Mutational analysis of a minibinder against nucleoside 2-deoxyribosyltransferase

The target was nucleoside 2-deoxyribosyltransferase from Halarchaeum.

Target sequence: MRLYFAAPLFNPMERSFNADLTAELEDAGHDVFLPQRDGVETVDREFDSEAERMETIFELDREGVVESDAVVAVLDGRVPDEGVMVEIGIAHENDVPVFGLKTDDRVFAPDETLNAMIHGALTTLDDSADALLDTVESRTE

Starting binder sequence: MREELARYREEILAYEPFDDSERNREWREYMDELFSRFIDWFDNGGDPDDPYDRYEMLRIIDDIENALHYIKLYGLYTPEMEELYEWLESLR

Modelled complex:
């Protein structure tokens, strides 16, 4: 399966988790686009302006999502990453399945649940990397 | 607050949560940066009751807690890290 890995990537712990889960998905025979490894910042490109750079990043990532068989979306954090939220919205509108992973059980309030807009964009929701791997395997059939 | 920040910073920098020395270096550098930002925030007169100062403080706290969460996922979470987490939550 061709997968787009949608996750926060702004600290070493996030990047390590993303890389390790990507490696497990690739060992299972999937083809993974991992933005921190495969994205625009890893190619030798020159941009005429900051606006052009931002537009190029958006269009390449959008194409990556739309052309994938599914998205793996990491929803961890007290507030999910805003870039991931845009990516799952794009995926949902283009009939690309979204396999959500939420390992974080921190809540702002005792009765807090996942936002309805996020929940509606997900195809599945798993609470561990192992469960996600099983979900992705079952969906490649 | 200042004394707790300095103590937790020293404790975090002594941790080697991974078997990989490169991951430990990246961990220490990132956590050191976060605690340096927090200490600088305090030393520059950060007021947790001022809305703008508090917003900055809460963003630093969120970054520290997110990093601790991923250590927990690797099964490397320590009682000292839990104490830090609870202390950070007490500041919210």
């Amino acid at each position: 399966m061709r997968l787009y890995f949608a996750a926060p990537l702004f600290n070493p712990m996030e990047r390590s988790f993303n890389a390790d889960l990507t490696a497990e998905l690739e060992d299972a025979g999937h083809d993974v686009f991992l933005p921190q490894r495969d994205g625009v910042e890893t190619v030798d490109r020159e941009f005429d302006s900051e606006a052009e750079r931002m537009e190029t990043i958006f269009e390449l990532d959008r194409e990556g999502v739309v052309e994938s068989d599914a998205v793996v979306a990491v929803l961890d954090g007290r507030v999910p990453d805003e870039g991931v939220m845009v990516e799952i919205g794009i995926a949902h509108e283009n009939d690309v399945p979204v396999f959500g992973l939420k390992t974080d059980d921190r809540v702002f309030a005792p009765d807090e649940t996942l936002n309805a807009m996020i929940h509606g964009a997900l195809t599945t929701l798993d609470d561990s990397a192992d469960a996600l791997l099983d979900t992705v395997e079952s969906r490649t059939e | 607050m200042r004394e707790e920040l300095a103590r937790y910073r020293e404790e975090i920098l002594a941790y080697e949560p991974f078997d990989d020395s490169e991951r430990n270096r990246e961990w220490r550098e990132y956590m050191d940066e976060l605690f340096s930002r927090f200490i600088d925030w305090f030393d520059n007169g950060g007021d947790p009751d001022d809305p703008y100062d508090r917003y900055e403080m809460l963003r630093i706290i969120d970054d520290i807690e997110n990093a601790l969460h991923y250590i927990k996922l690797y099964g490397l979470y320590t009682p000292e890290m839990e104490e830090l987490y609870e202390w950070l939550e007490s500041l919210r």

All structures and effects on binding were computed predictions, and none was measured.

1. The mutations E65Y and Y85W left predicted binding on par with the starting design, which remained the reference. Binder position 65 lost its salt bridge to target Arg78, and Trp85 did not retain the packing of Tyr85 against target Arg106. Neither contact therefore seemed essential.

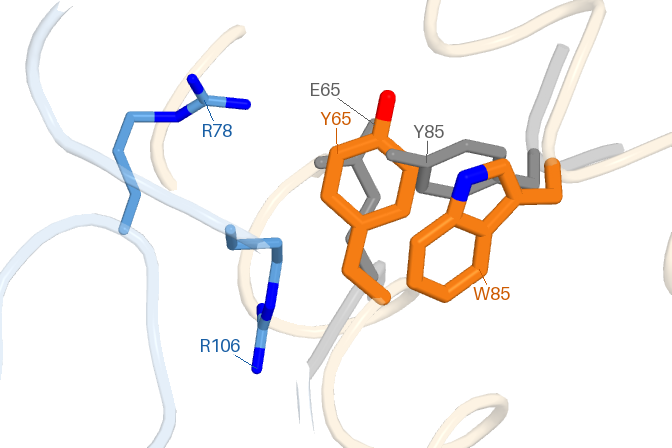
E65Y and Y85W near target Arg78 and Arg106, with old side chains in gray, new ones in orange and target residues in blue. Each close-up shows one of several predicted models, with close polar atoms joined by dashes; only those that persist from model to model count as bonds in the text.

2. The net result of Y52A and H69W was unaltered predicted binding. Like the histidine, binder Trp69 hydrogen-bonded to target Thr103 and lay against Thr103 and Asp104, and it also reached Asp105. Position 52 had no stable target contact. Binder Tyr74 lost contacts with target Ser16, Phe17 and Asp20, possibly offsetting any gain.

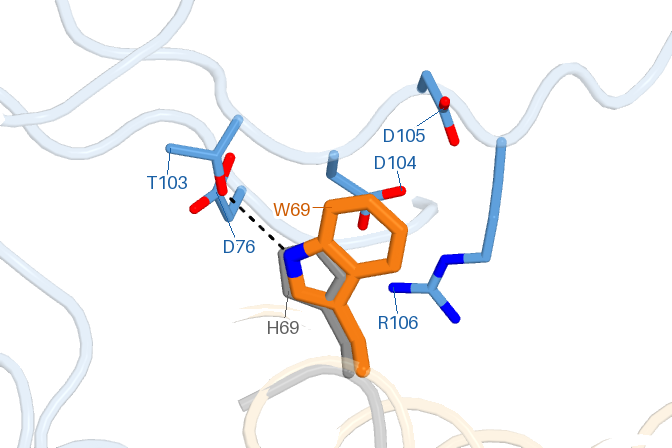
H69W beside target Thr103, Asp104 and Asp105.

3. The variant carrying R23M and E89D was classed as neutral for predicted affinity. Binder position 23 exchanged a salt bridge with target Asp20 for nonpolar contact with Met13, while the binder's shorter Asp89 still paired with target Arg78. The bridge from position 23 appeared replaceable.

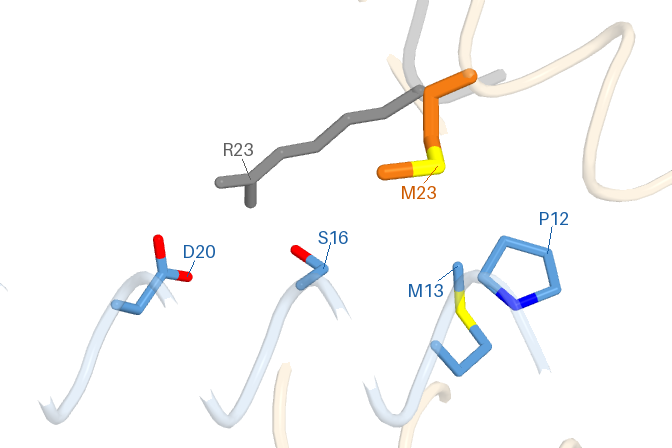
R23M near target Met13, Ser16 and Asp20.

4. N66E with Y70E was a predicted regression from the reference. Binder Asn66 had hydrogen-bonded to target Arg106, and binder Tyr70 had rested on target Met13, Glu14 and Phe17. The variant could not be placed reliably on the target, so its contacts were unknown. A carboxylate would plausibly suit the partly nonpolar, partly acidic site of position 70 poorly, but the two mutations were not separated.

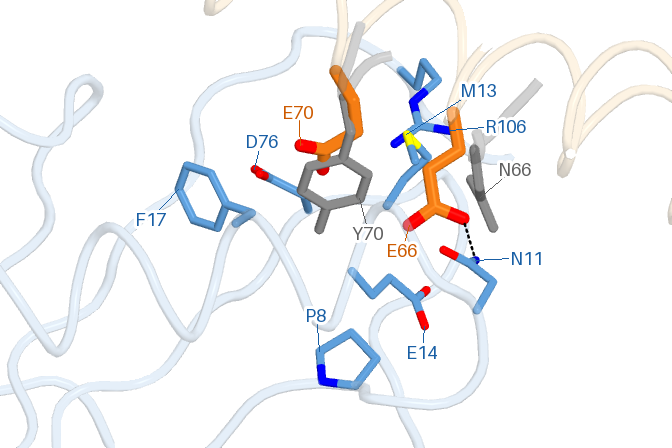
Y70E and N66E with target Met13, Glu14, Phe17 and Arg106.

5. In terms of predicted binding, L73Y made the binder superior to the reference, and it was carried forward. The new tyrosine, in binder helix 4, lay against target Phe17 and Thr103 just as the leucine had. Since the partners were unchanged, the gain may have reflected a better fit of an aromatic ring beside Phe17.

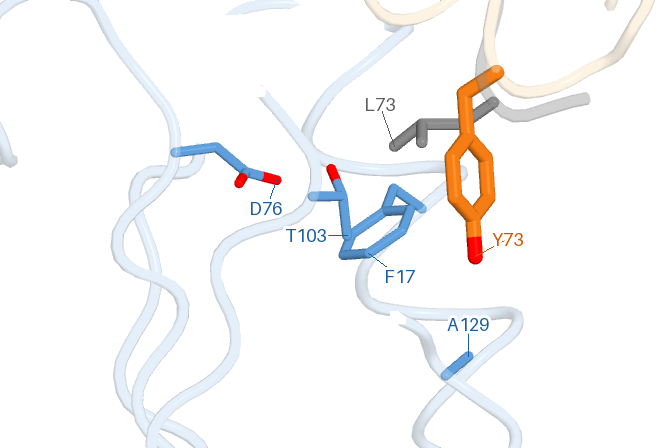
L73Y beside target Phe17 and Thr103.

6. Y74K resulted in poorer predicted binding. The binder's hydrogen bond from Tyr74 to target Asp20 became a salt bridge, and binder Asn66 lost a hydrogen bond to target Glu14. A flexible lysine, costly to desolvate, was apparently no substitute for the rigid aromatic side chain despite its complementary charge.

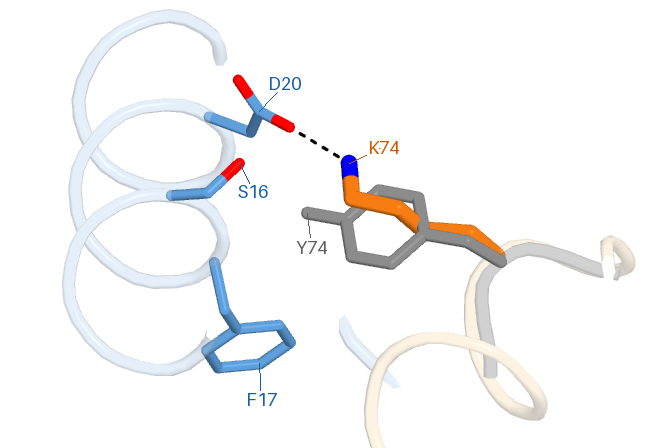
Y74K with target Ser16, Phe17 and Asp20.

7. The combination of R23M and Y70F was predicted to reduce affinity. Binder Phe70 stayed against target Met13, Glu14 and Phe17 but, lacking a hydroxyl, lost the hydrogen bond that Tyr70 made to target Asp76 in the reference. Binder Met23 gave up the salt bridge to target Asp20. Because R23M had been tolerated in variant 3, Y70F was the likelier cause, although it was not tested alone.

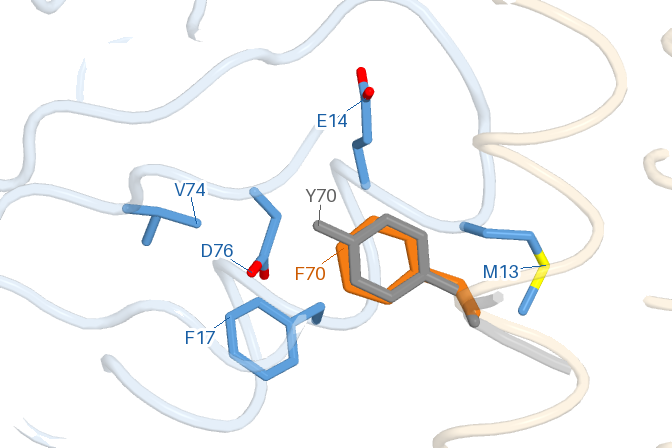
Y70F among target Met13, Glu14, Phe17 and Asp76.

8. Y73D marked a large regression in predicted binding. Binder Asp73 still touched target Phe17 and formed a hydrogen bond to Thr103, but it brought a negative charge close to target Asp76. Repulsion and the loss of aromatic surface probably outweighed the new bond.

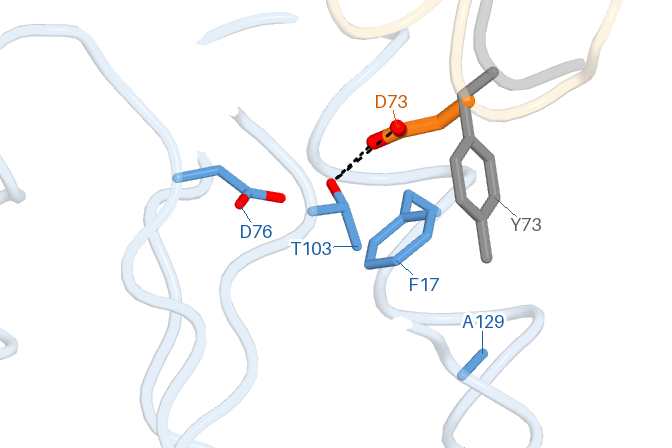
Y73D with target Phe17, Asp76 and Thr103.

9. Y70L was expected to make the binder inferior to the reference. Leucine preserved the packing against target Met13, Glu14 and Phe17 but could not hydrogen-bond to Asp76. Together with variant 7, this suggested that nonpolar bulk alone did not satisfy binder position 70.

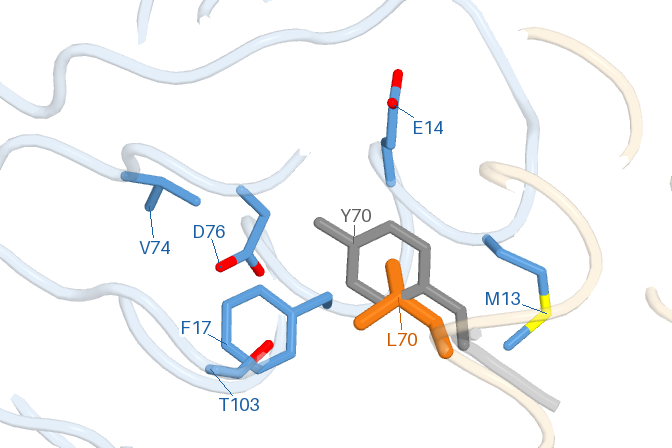
Y70L among target Met13, Glu14, Phe17 and Asp76.

10. N66D and L84F together improved predicted binding, and this variant became the reference. Binder position 66 traded hydrogen bonds with target Glu14 and Arg106 for a salt bridge to Arg106, despite the nearby negative charge of target Asp104. Binder Phe84 made no lasting target contact, but binder Tyr70, Tyr74 and Tyr85 gained packing on target Asp76, Phe17 and Arg106, respectively. The charge pair, an adjustment within the binder, or both could have been responsible.

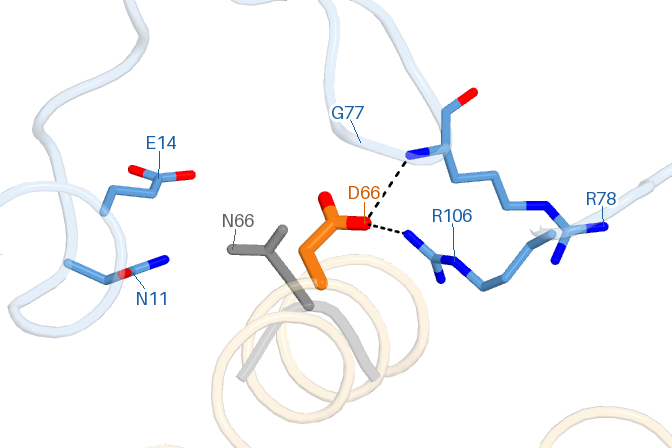
N66D near target Glu14, Arg78 and Arg106.

11. The variant with E26N and R92K was classed as strongly reducing predicted affinity. Binder Glu26 had rested on target Pro12, which Asn26 only grazed, and neighboring binder Trp27 and Tyr30 also lost packing. Binder Lys92 remained near the like charge of target Arg78 without packing against it as the arginine had. Either loss could have contributed.

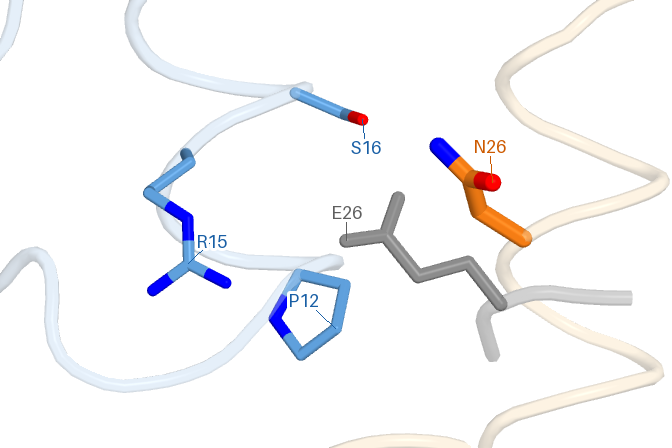
E26N beside target Pro12, Arg15 and Ser16.

12. D43E with I71L brought no predicted change from the reference. Binder position 43 had no stable target contact with either side chain, and Leu71 only brushed target Met13, against which the isoleucine had packed. Both substitutions were conservative, and neither was retained from this variant.

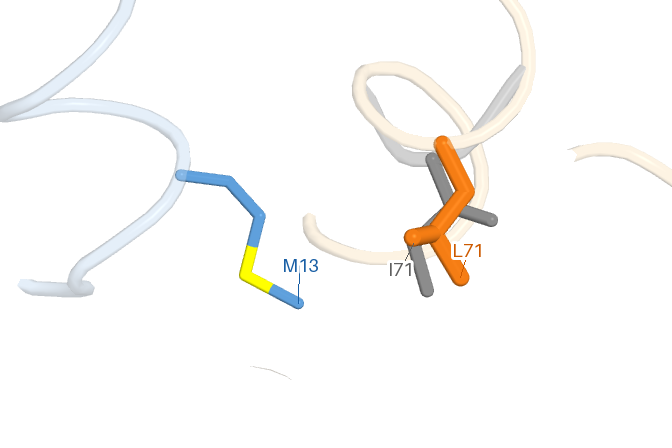
I71L beside target Met13.

13. For binding the target, E26W was predicted to be far inferior to the reference. Tryptophan lay against target Pro12 as the glutamate had, while binder Tyr70 lost packing on target Asp76 and binder Arg23 gained a salt bridge to target Asp20. These contacts did not explain so large a decline.

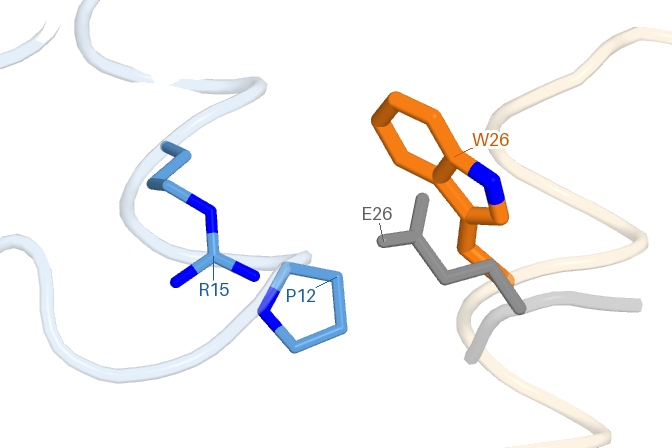
E26W beside target Pro12 and Arg15.

14. On balance, R2Y and E22D left computed binding unaffected. Neither binder position engaged the target steadily before or after mutation, which was consistent with the outcome. A backbone hydrogen bond appeared between binder Glu65 and target Arg106 without evident benefit.

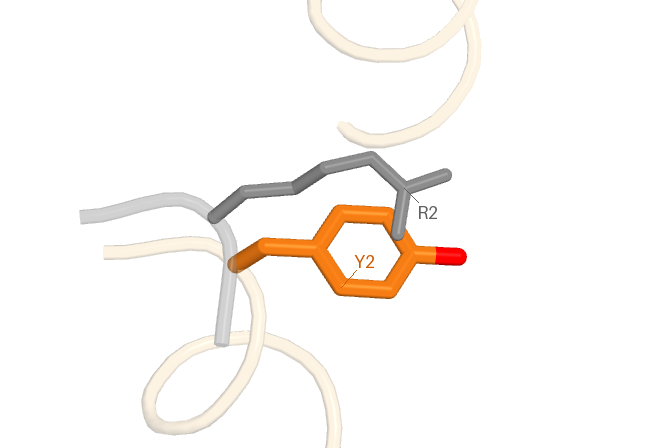
R2Y, with no target residue close enough to be drawn.

15. Y70R was predicted to lower affinity sharply. Binder Arg70 formed a salt bridge with target Asp76 and a hydrogen bond to Thr103, but no longer lay against Glu14. In binder helix 3, Trp27 lost contact with target Pro12 and Ser16, and Met31 with target Met13. The new polar interactions seemingly could not compensate for the missing ring and the disturbed packing.

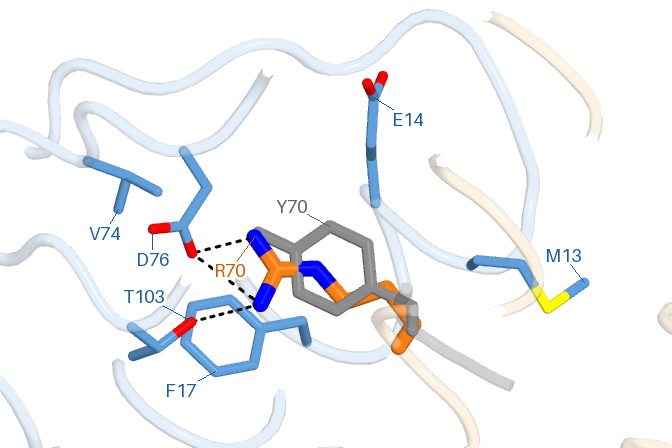
Y70R among target Met13, Phe17, Asp76 and Thr103.

16. W27F with S90D registered no change in predicted binding. Binder Phe27 covered target Pro12, Met13 and Ser16 as the tryptophan had, and position 90 made no persistent target contact. A smaller aromatic ring thus appeared sufficient at position 27, and the reference was kept.

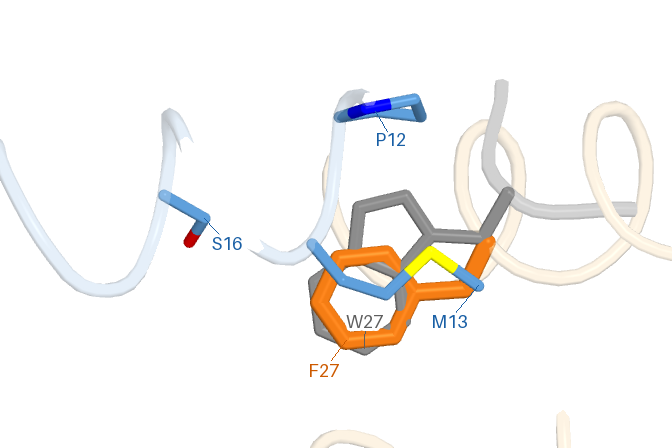
W27F with target Pro12, Met13 and Ser16.

17. M1G and I71L made the binder superior to the reference in modelled binding, and both were carried forward. Binder Leu71 packed against target Met13, as the isoleucine had, and position 1 had no stable target contact. Binder Glu65 gained a backbone hydrogen bond to target Arg106, but this had also appeared in neutral variants. As I71L had brought no gain alongside D43E, the contacts left this improvement unexplained.

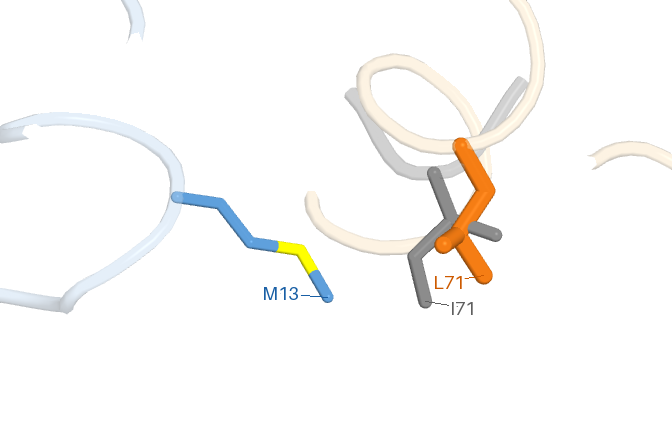
I71L next to target Met13.

18. The outcome for I39E and E82Q was unchanged predicted binding. These binder positions, in helices 3 and 5, did not engage the target steadily in either form, which presumably explained why their changes in charge were tolerated.

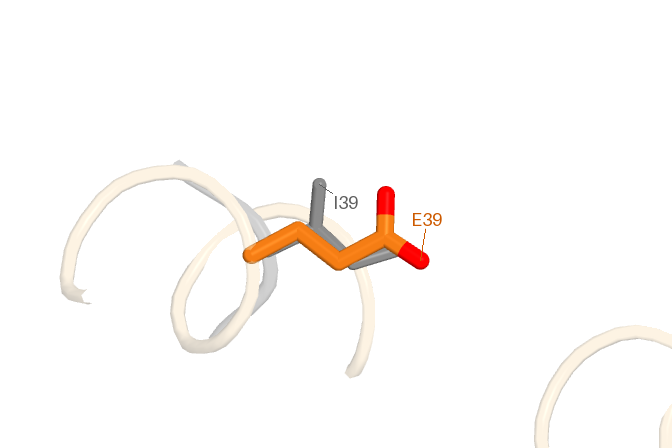
I39E, with no target residue near enough to be shown.

19. The variant carrying W27A and Y85I had greatly reduced predicted affinity. Binder Ala27 still touched target Met13 but no longer reached Pro12 or Ser16, and binder Met31 and Ala67 lost their packing on that methionine. Binder position 85 lost contact with target Arg106. That last loss had been tolerated in variant 1, so removal of the ring at position 27 was the more probable cause.

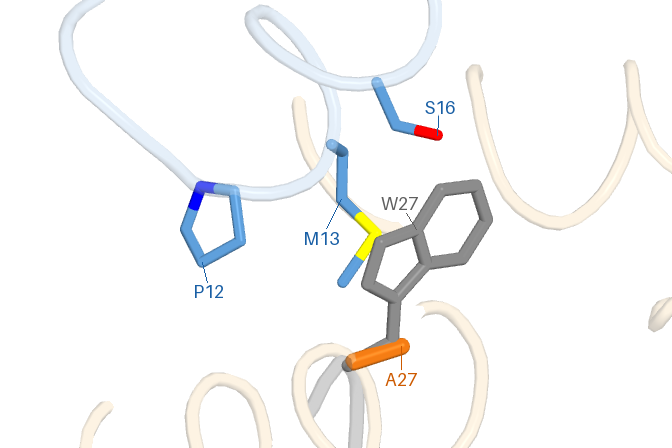
W27A with target Pro12, Met13 and Ser16.

The best design overall was variant 17, which combined M1G, N66D, I71L, L73Y and L84F. It was predicted to bind far better than the starting design, and its interface was modelled with confidence.

Final binder sequence: GREELARYREEILAYEPFDDSERNREWREYMDELFSRFIDWFDNGGDPDDPYDRYEMLRIIDDIEDALHYLKYYGLYTPEMEEFYEWLESLR

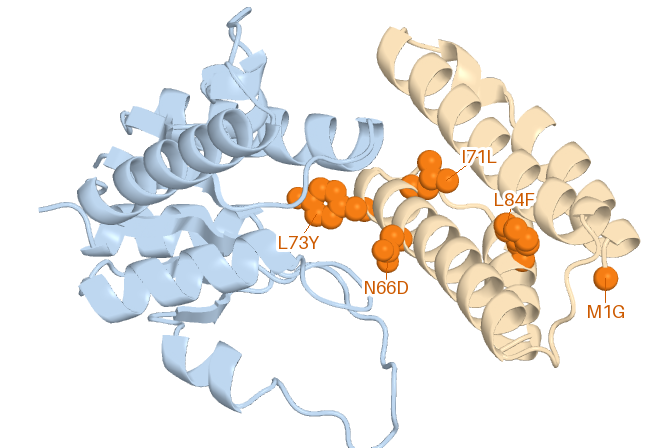
The final complex, with the target in pale blue, the binder in pale orange and side chains that differ from the start as orange spheres.

Taken together, the predictions favored a binder that covered the target's helical patch of Pro12, Met13 and Phe17 with aromatic side chains from helices 3 and 4. Binder Trp27 and Tyr30 covered target Pro12 and Met13, with binder Met31, Ala67 and Leu71 also surrounding the methionine, and phenylalanine appeared adequate at position 27. Tyrosine was the preferred residue among those tried at binder positions 70, 73 and 74, all of which met target Phe17 in the final design. Glutamate was best retained at binder position 26, beside target Pro12.

On the polar side of the site, binder position 69 accepted histidine or tryptophan, both hydrogen-bonding to target Thr103. The favored design paired binder Asp66 with target Arg106, and binder Glu65 and Glu89 with target Arg78, although the Glu65 bridge seemed dispensable. The predictions argued against an acid at binder position 73, near target Asp76, and probably against a small side chain at position 27. They also disfavored replacing the tyrosines at binder positions 70 and 74 with charged residues, even when a new salt bridge resulted.